User: The target is the P/Homo B domain of Yarrowia lipolytica dibasic-processing endoprotease: VNNQTSFHSEVKTVSQKVKYNEPLKSVITVTRDDLDKVNFKRAEHITAVLNLEASYRGHVRVLLKGPRGVVSELAALRRDDRSKDGYDNWAFMSVAHWADEGEGDWELTVENTGEQDQVELVNWQLNVFGEQKD
The starting nanobody, numbered sequentially: QVQLVESGGALVQPGGSLRLSCAASGFTFSDAIMRWYRQAPGKEREWVAGISPSGNFISYEDSVEGRFTISRDDARNTVYLQMNSLKPEDTAVYYCAAIWIEYYRGPQAYWGQGTQVTVSS

Predicted structure:
Amino acid sequence: VNNQTSFHSEVKTVSQKVKYNEPLKSVITVTRDDLDKVNFKRAEHITAVLNLEASYRGHVRVLLKGPRGVVSELAALRRDDRSKDGYDNWAFMSVAHWADEGEGDWELTVENTGEQDQVELVNWQLNVFGEQKD
Amino acid sequence: QVQLVESGGALVQPGGSLRLSCAASGFTFSDAIMRWYRQAPGKEREWVAGISPSGNFISYEDSVEGRFTISRDDARNTVYLQMNSLKPEDTAVYYCAAIWIEYYRGPQAYWGQGTQVTVSS
């Protein structure tokens, strides 16, 4: 018996640089109508798929705040991660939003902690997975 | 339907120049991150250069920075790699790649078939 469903947002195009110590915020709003189309009841996990460019990847922190105010850390600072590849179609997963009904604002925050670094948030997509209604 | 077709590879002398082109079709070019990779015989494919959809973020692998220039022409759905001061160690098959997200299909990544660059006296 399949009791699972998912909602996949439109892609949010951002294409903005993330300045040193000036967090960039981007919001995807999930509506009741969006959720009703997939018979969505409540979340078990989410993914945020990001395209993000960075000259020093480990200096980039990524947070996601759900509609109920719970914040999950999708990417932590990692001093030894000097990659110039950024995050290409990178699916970050979070279970911190378990049982969230899903409707409302999902806010992505990208922080650049490297004064000499270049960072750009290109785009992202929110995917919410969970139980379907009876 | 997605096609990435590289051209411009040739045999050149050390110190010479080449311009590679990658013609794209079958997707919205302006949404895609475009990248160049290369693979020398017996080696792993390595990243060379990238350009964001806006063109505002451009990056290079250390050994090519200052010698290679990536650019994009969204009107012609084409990404370029201008290669100057070529060295024998630049000898490789050069691949174009496109990376984007689609609403229904999710994350997408496609590669071209490659174009051979040979730097030899």

Advisor: All structures and binding outcomes here are in silico predictions, not measurements.

User: What do Y103Q and P107Y in the binder's CDR3 do?

Advisor: This mutant ranks far lower than the start. Y103 originally rests against target S9 and E10, and P107 against target V49 and N89. The mutant cannot be placed reliably, and neither mutation can be blamed separately.

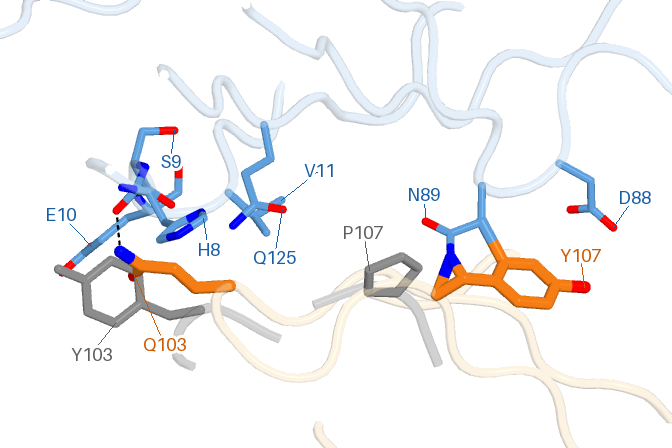
Y103Q and P107Y (old side chains gray, new orange) with target H8, S9, E10, V11, N89 and Q125 (blue). Each close-up shows one of several predicted models, with close polar atoms joined by dashes; the description keeps to bonds found in a majority of the models.

User: And P107S alone?

Advisor: Predicted binding is greatly reduced, with no dependable pose. Proline restricts the backbone, so it may hold CDR3 in a shape that fits against target N89.

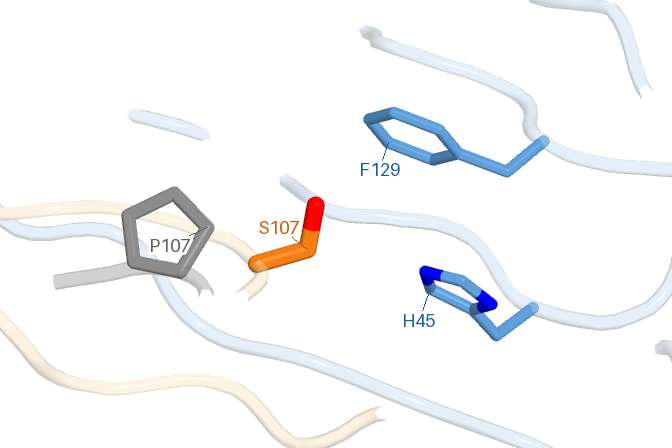
P107S with target H45 and F129, the earlier binder superimposed on the new pose.

User: What about S52I in CDR2?

Advisor: It is a much poorer predicted binder. S52 grazes target E53, E120 and V122. The new arrangement is uncertain, but a branched hydrophobic side chain may fit badly beside those two carboxylates.

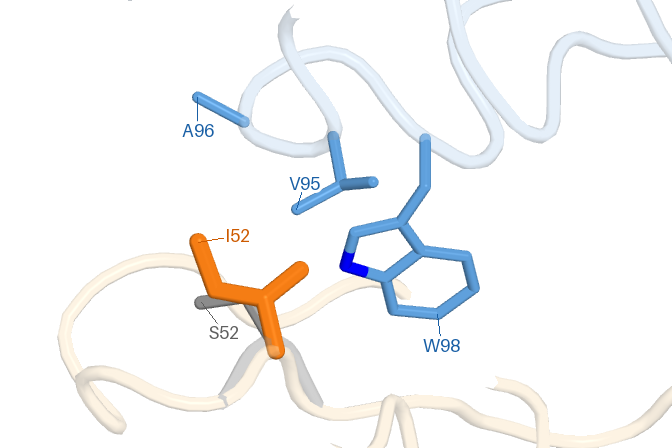
S52I with target V95, A96 and W98, the earlier binder superimposed on the new pose.

User: How do Y103R and Y104F in CDR3 fare?

Advisor: They rank far higher, giving the best design so far. R103 keeps tyrosine's contacts with target S9 and E10 and its backbone hydrogen bond to Q125, adding a salt bridge to E10 and a hydrogen bond to the H8 backbone. F104 brushes target H8, where Y104 has no consistent contact, while P107 loses target V49. Pairing a positive charge with E10 plausibly helps, though the mutations are not separated.

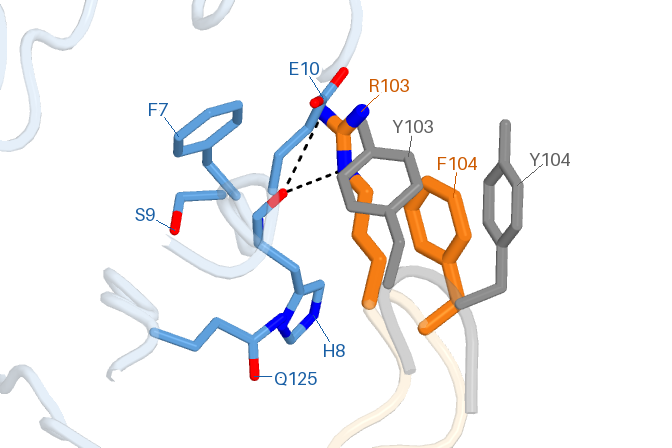
Y103R and Y104F with target F7, H8, S9, E10 and Q125.

User: Building on that, what about F104L and P107L?

Advisor: The mutant underperforms badly in silico. With no trustworthy pose, the fate of F104's light contact with target H8 and P107's contact with target N89 is unknown. Losing proline's rigidity is a possible cause, although F104L may contribute.

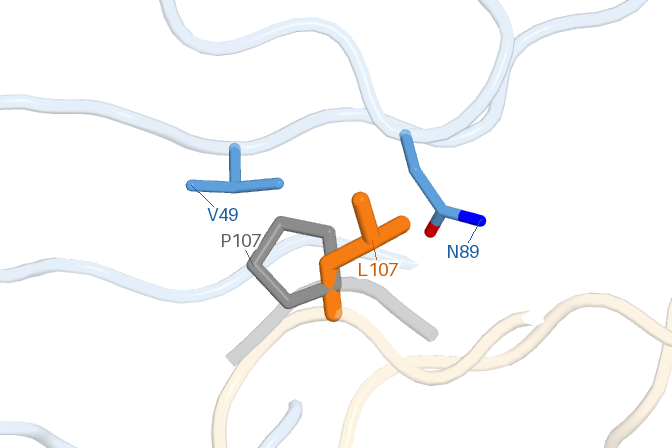
P107L with target V49 and N89.

User: What happens with I99N and E102D in CDR3?

Advisor: Predicted binding is essentially unchanged, so neither is kept. I99's packing against target D88 and N89 gives way to a hydrogen bond from N99 to D88. E102 skims target V11 and Q125, the shorter D102 only Q125. Binder S52 and F57 gain hydrogen bonds to target E120, while W47 loses target K84, so gains and losses may cancel.

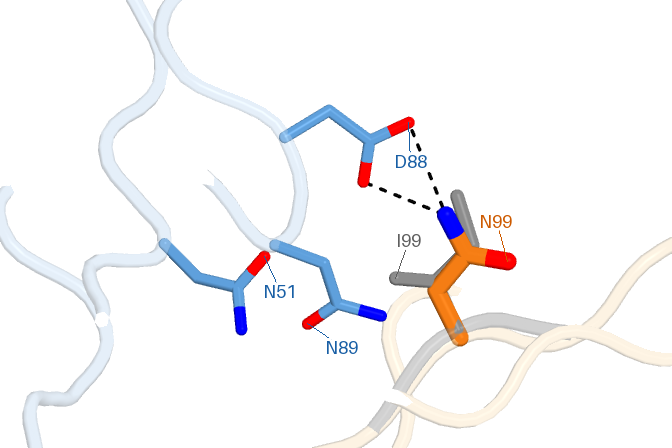
I99N with target N51, D88 and N89.

User: And W100F in the same loop?

Advisor: It ranks level with the best design so far and is not retained. Both residues bond to target N89 through the backbone, which probably explains why the smaller ring is tolerated. Added contacts from I101 to target W124 and P107 to target V49 bring no evident benefit.

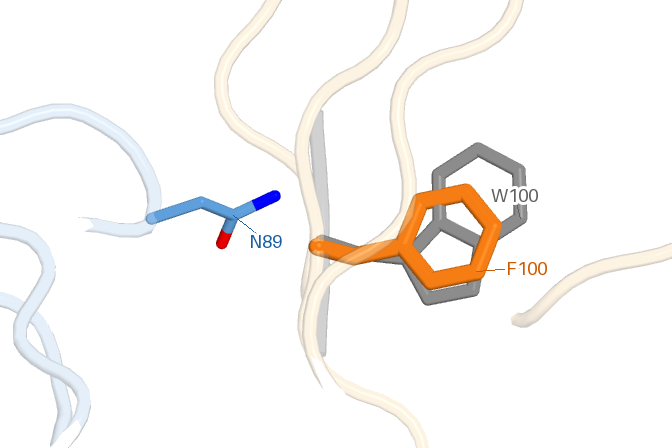
W100F with target N89.

User: What does R103H do?

Advisor: It is a comparable predicted binder, and R103 stays. Histidine loses the salt bridge to target E10 but lies against H8, S9 and E10, hydrogen-bonds to the H8 and S9 backbones, and keeps the backbone bond to Q125. I101 and P107 again gain target W124 and V49. The salt bridge thus looks replaceable; bonding to the H8 backbone, which tyrosine does not do, may matter more.

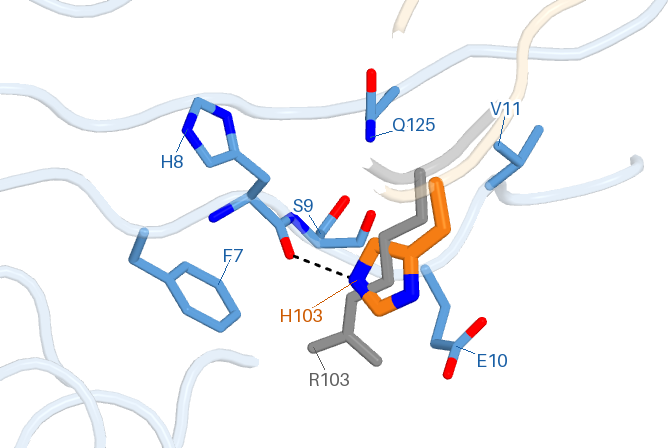
R103H with target H8, S9, E10 and Q125.

User: How about I33R in CDR1 with N56S in CDR2?

Advisor: Predicted binding is improved, and both carry forward. I33 contacts only target N51, whereas R33 hydrogen-bonds to N51 and the L52 and Y87 backbones, and forms salt bridges with E53 and D88. N56 only grazes target K17 and E120, whereas S56 hydrogen-bonds to E120 as binder S54 lets go of it. Both suit this acidic surface, and either could account for the gain.

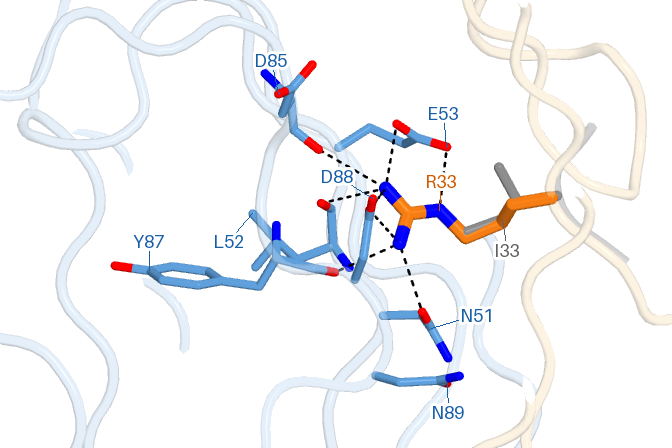
I33R with target N51, L52, E53, Y87 and D88.

User: What follows from R33W?

Advisor: It ranks far below the best design so far. Tryptophan cannot reproduce arginine's salt bridges to target E53 and D88, and its rigid bulk may crowd the site. No reliable pose is available to confirm that.

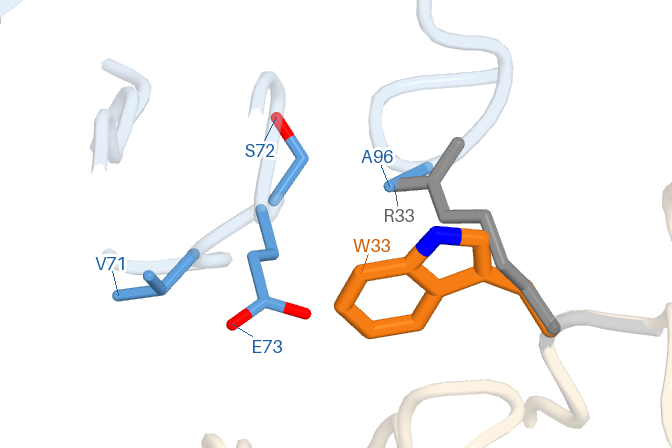
R33W with target V71, S72, E73 and A96, the earlier binder superimposed on the new pose.

User: And R35Y, also in CDR1?

Advisor: Predicted binding is sharply reduced. R35 forms a salt bridge with target D88, which neutral tyrosine cannot make. The mutant's placement is uncertain, so lost charge and an awkward ring are both possible explanations.

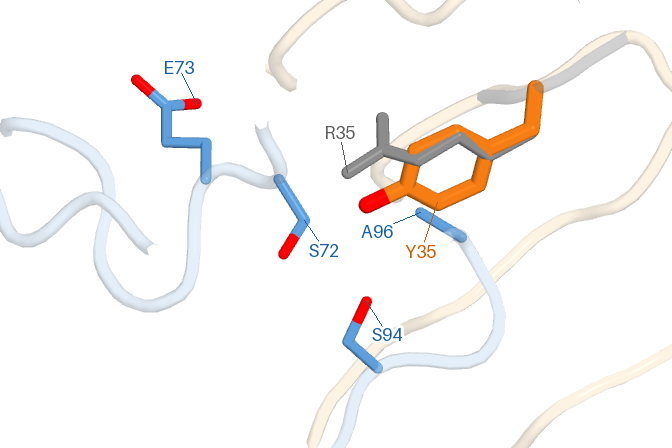
R35Y with target S72, E73, S94 and A96, the earlier binder superimposed on the new pose.

User: What about S56H with Q108N in CDR3?

Advisor: This pair strongly underperforms in silico. H56 leans on target K17 instead of bonding to E120, which binder S52 and S54 now engage. N108 keeps the backbone bond to target N89, but W100 loses its own; F57 also loses target V119, and Y60 its backbone bond to target K84. These scattered losses suggest a shifted fit, attributable to either mutation.

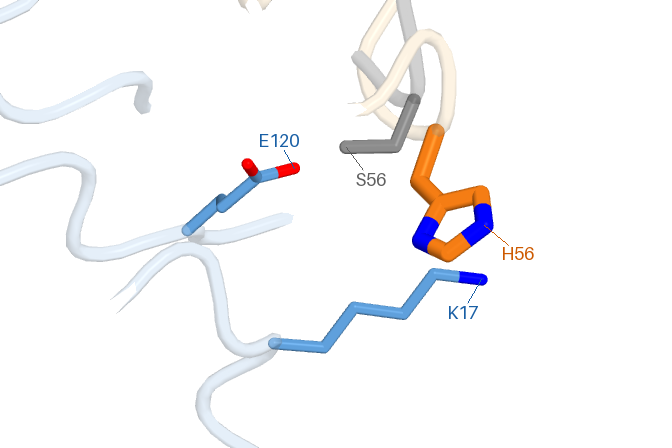
S56H with target K17 and E120.

User: How do R33S and CDR3's I101W do together?

Advisor: They make a far poorer predicted binder, without a credible pose. Serine is too short for arginine's network around target E53 and D88, while tryptophan may overfill the hydrophobic spot where I101 meets target V11 and V49. Their effects cannot be separated here.

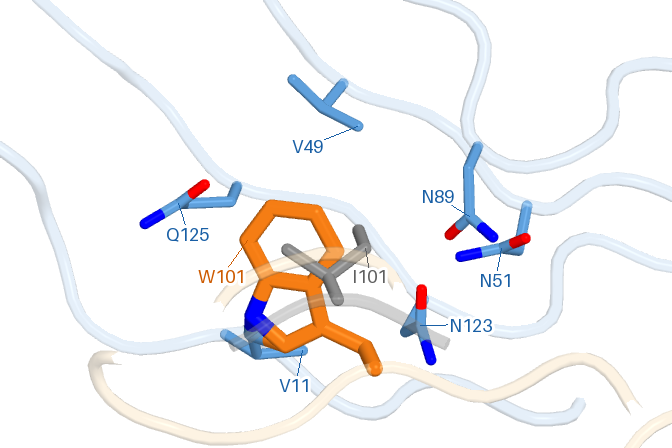
I101W with target V11, V49, N51, N89, N123 and Q125.

User: What does I99T do?

Advisor: It outperforms the best design so far in silico and is kept. Threonine gives up isoleucine's contact with target N89, but stays against D88 and hydrogen-bonds to it. Elsewhere, W47 gains a hydrogen bond to target D85, P107 regains target V49, and Y60 loses its bond to target K84. Combining a branched shape with a hydroxyl may be the advantage, since asparagine, in an earlier double mutant, offers only the bond.

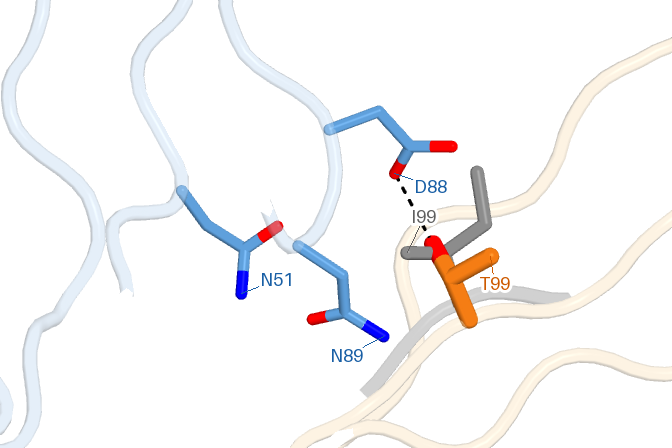
I99T with target N51, D88 and N89.

User: And R33A?

Advisor: Predicted binding is about unchanged, so R33 stays. Alanine makes no lasting contact, giving up salt bridges to target E53 and D88 and hydrogen bonds to the D85 and Y87 backbones. F104 settles against target H8, and S52 leaves target E53. The contacts do not explain this tolerance, but it suggests that R33W suffers from bulk rather than lost charge.

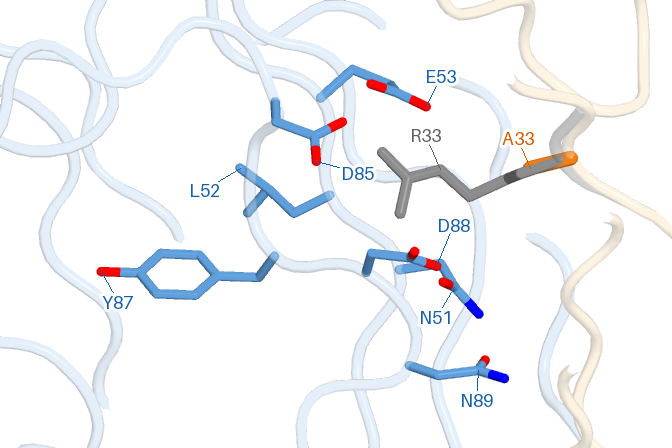
R33A with target N51, E53, D85, Y87 and D88.

User: Which design ranks highest overall?

Advisor: The one carrying I33R, N56S, I99T, Y103R and Y104F, which ranks far above the start and has a confidently predicted interface: QVQLVESGGALVQPGGSLRLSCAASGFTFSDARMRWYRQAPGKEREWVAGISPSGSFISYEDSVEGRFTISRDDARNTVYLQMNSLKPEDTAVYYCAATWIERFRGPQAYWGQGTQVTVSS

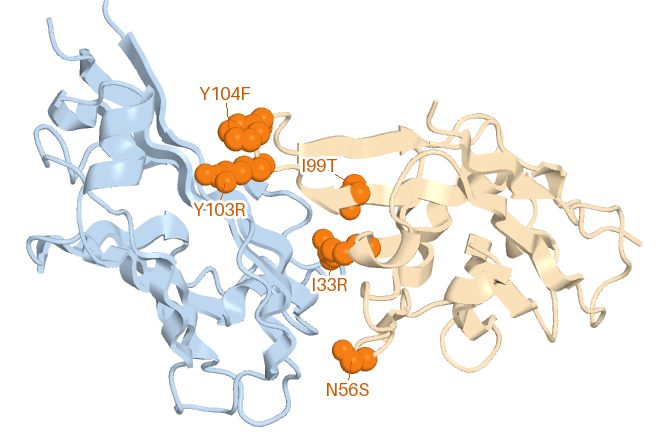
The final complex, target pale blue and binder pale orange, with side chains that differ from the start as orange spheres.

User: What does this target want from a binder?

Advisor: The predictions favor polar partners for its acidic residues: arginine at binder position 35, which ends up paired with target D85, threonine at 99 against target D88, and possibly serine at 56 for target E120. At 103, arginine or histidine bonds to the target's H8 backbone.

Around these, binder I101 covers target V11 and V49, P107 meets V49 and N89, and W100 and Q108 hold N89 through backbone bonds. Binder P53 contacts target V122, F57 lies along target Q118 to E120, and framework W47, D62 and E65 engage target K84, though no mutant tests these positions.

The predictions favor keeping P107, R35 and a small residue at 52, and avoiding tryptophan at 33. I101W and the S56H and Q108N pair also look unfavorable, on evidence from double mutants only. Position 100 accepts phenylalanine, and 33 accepts alanine despite arginine's many contacts, so a well-connected residue is not necessarily essential to predicted binding.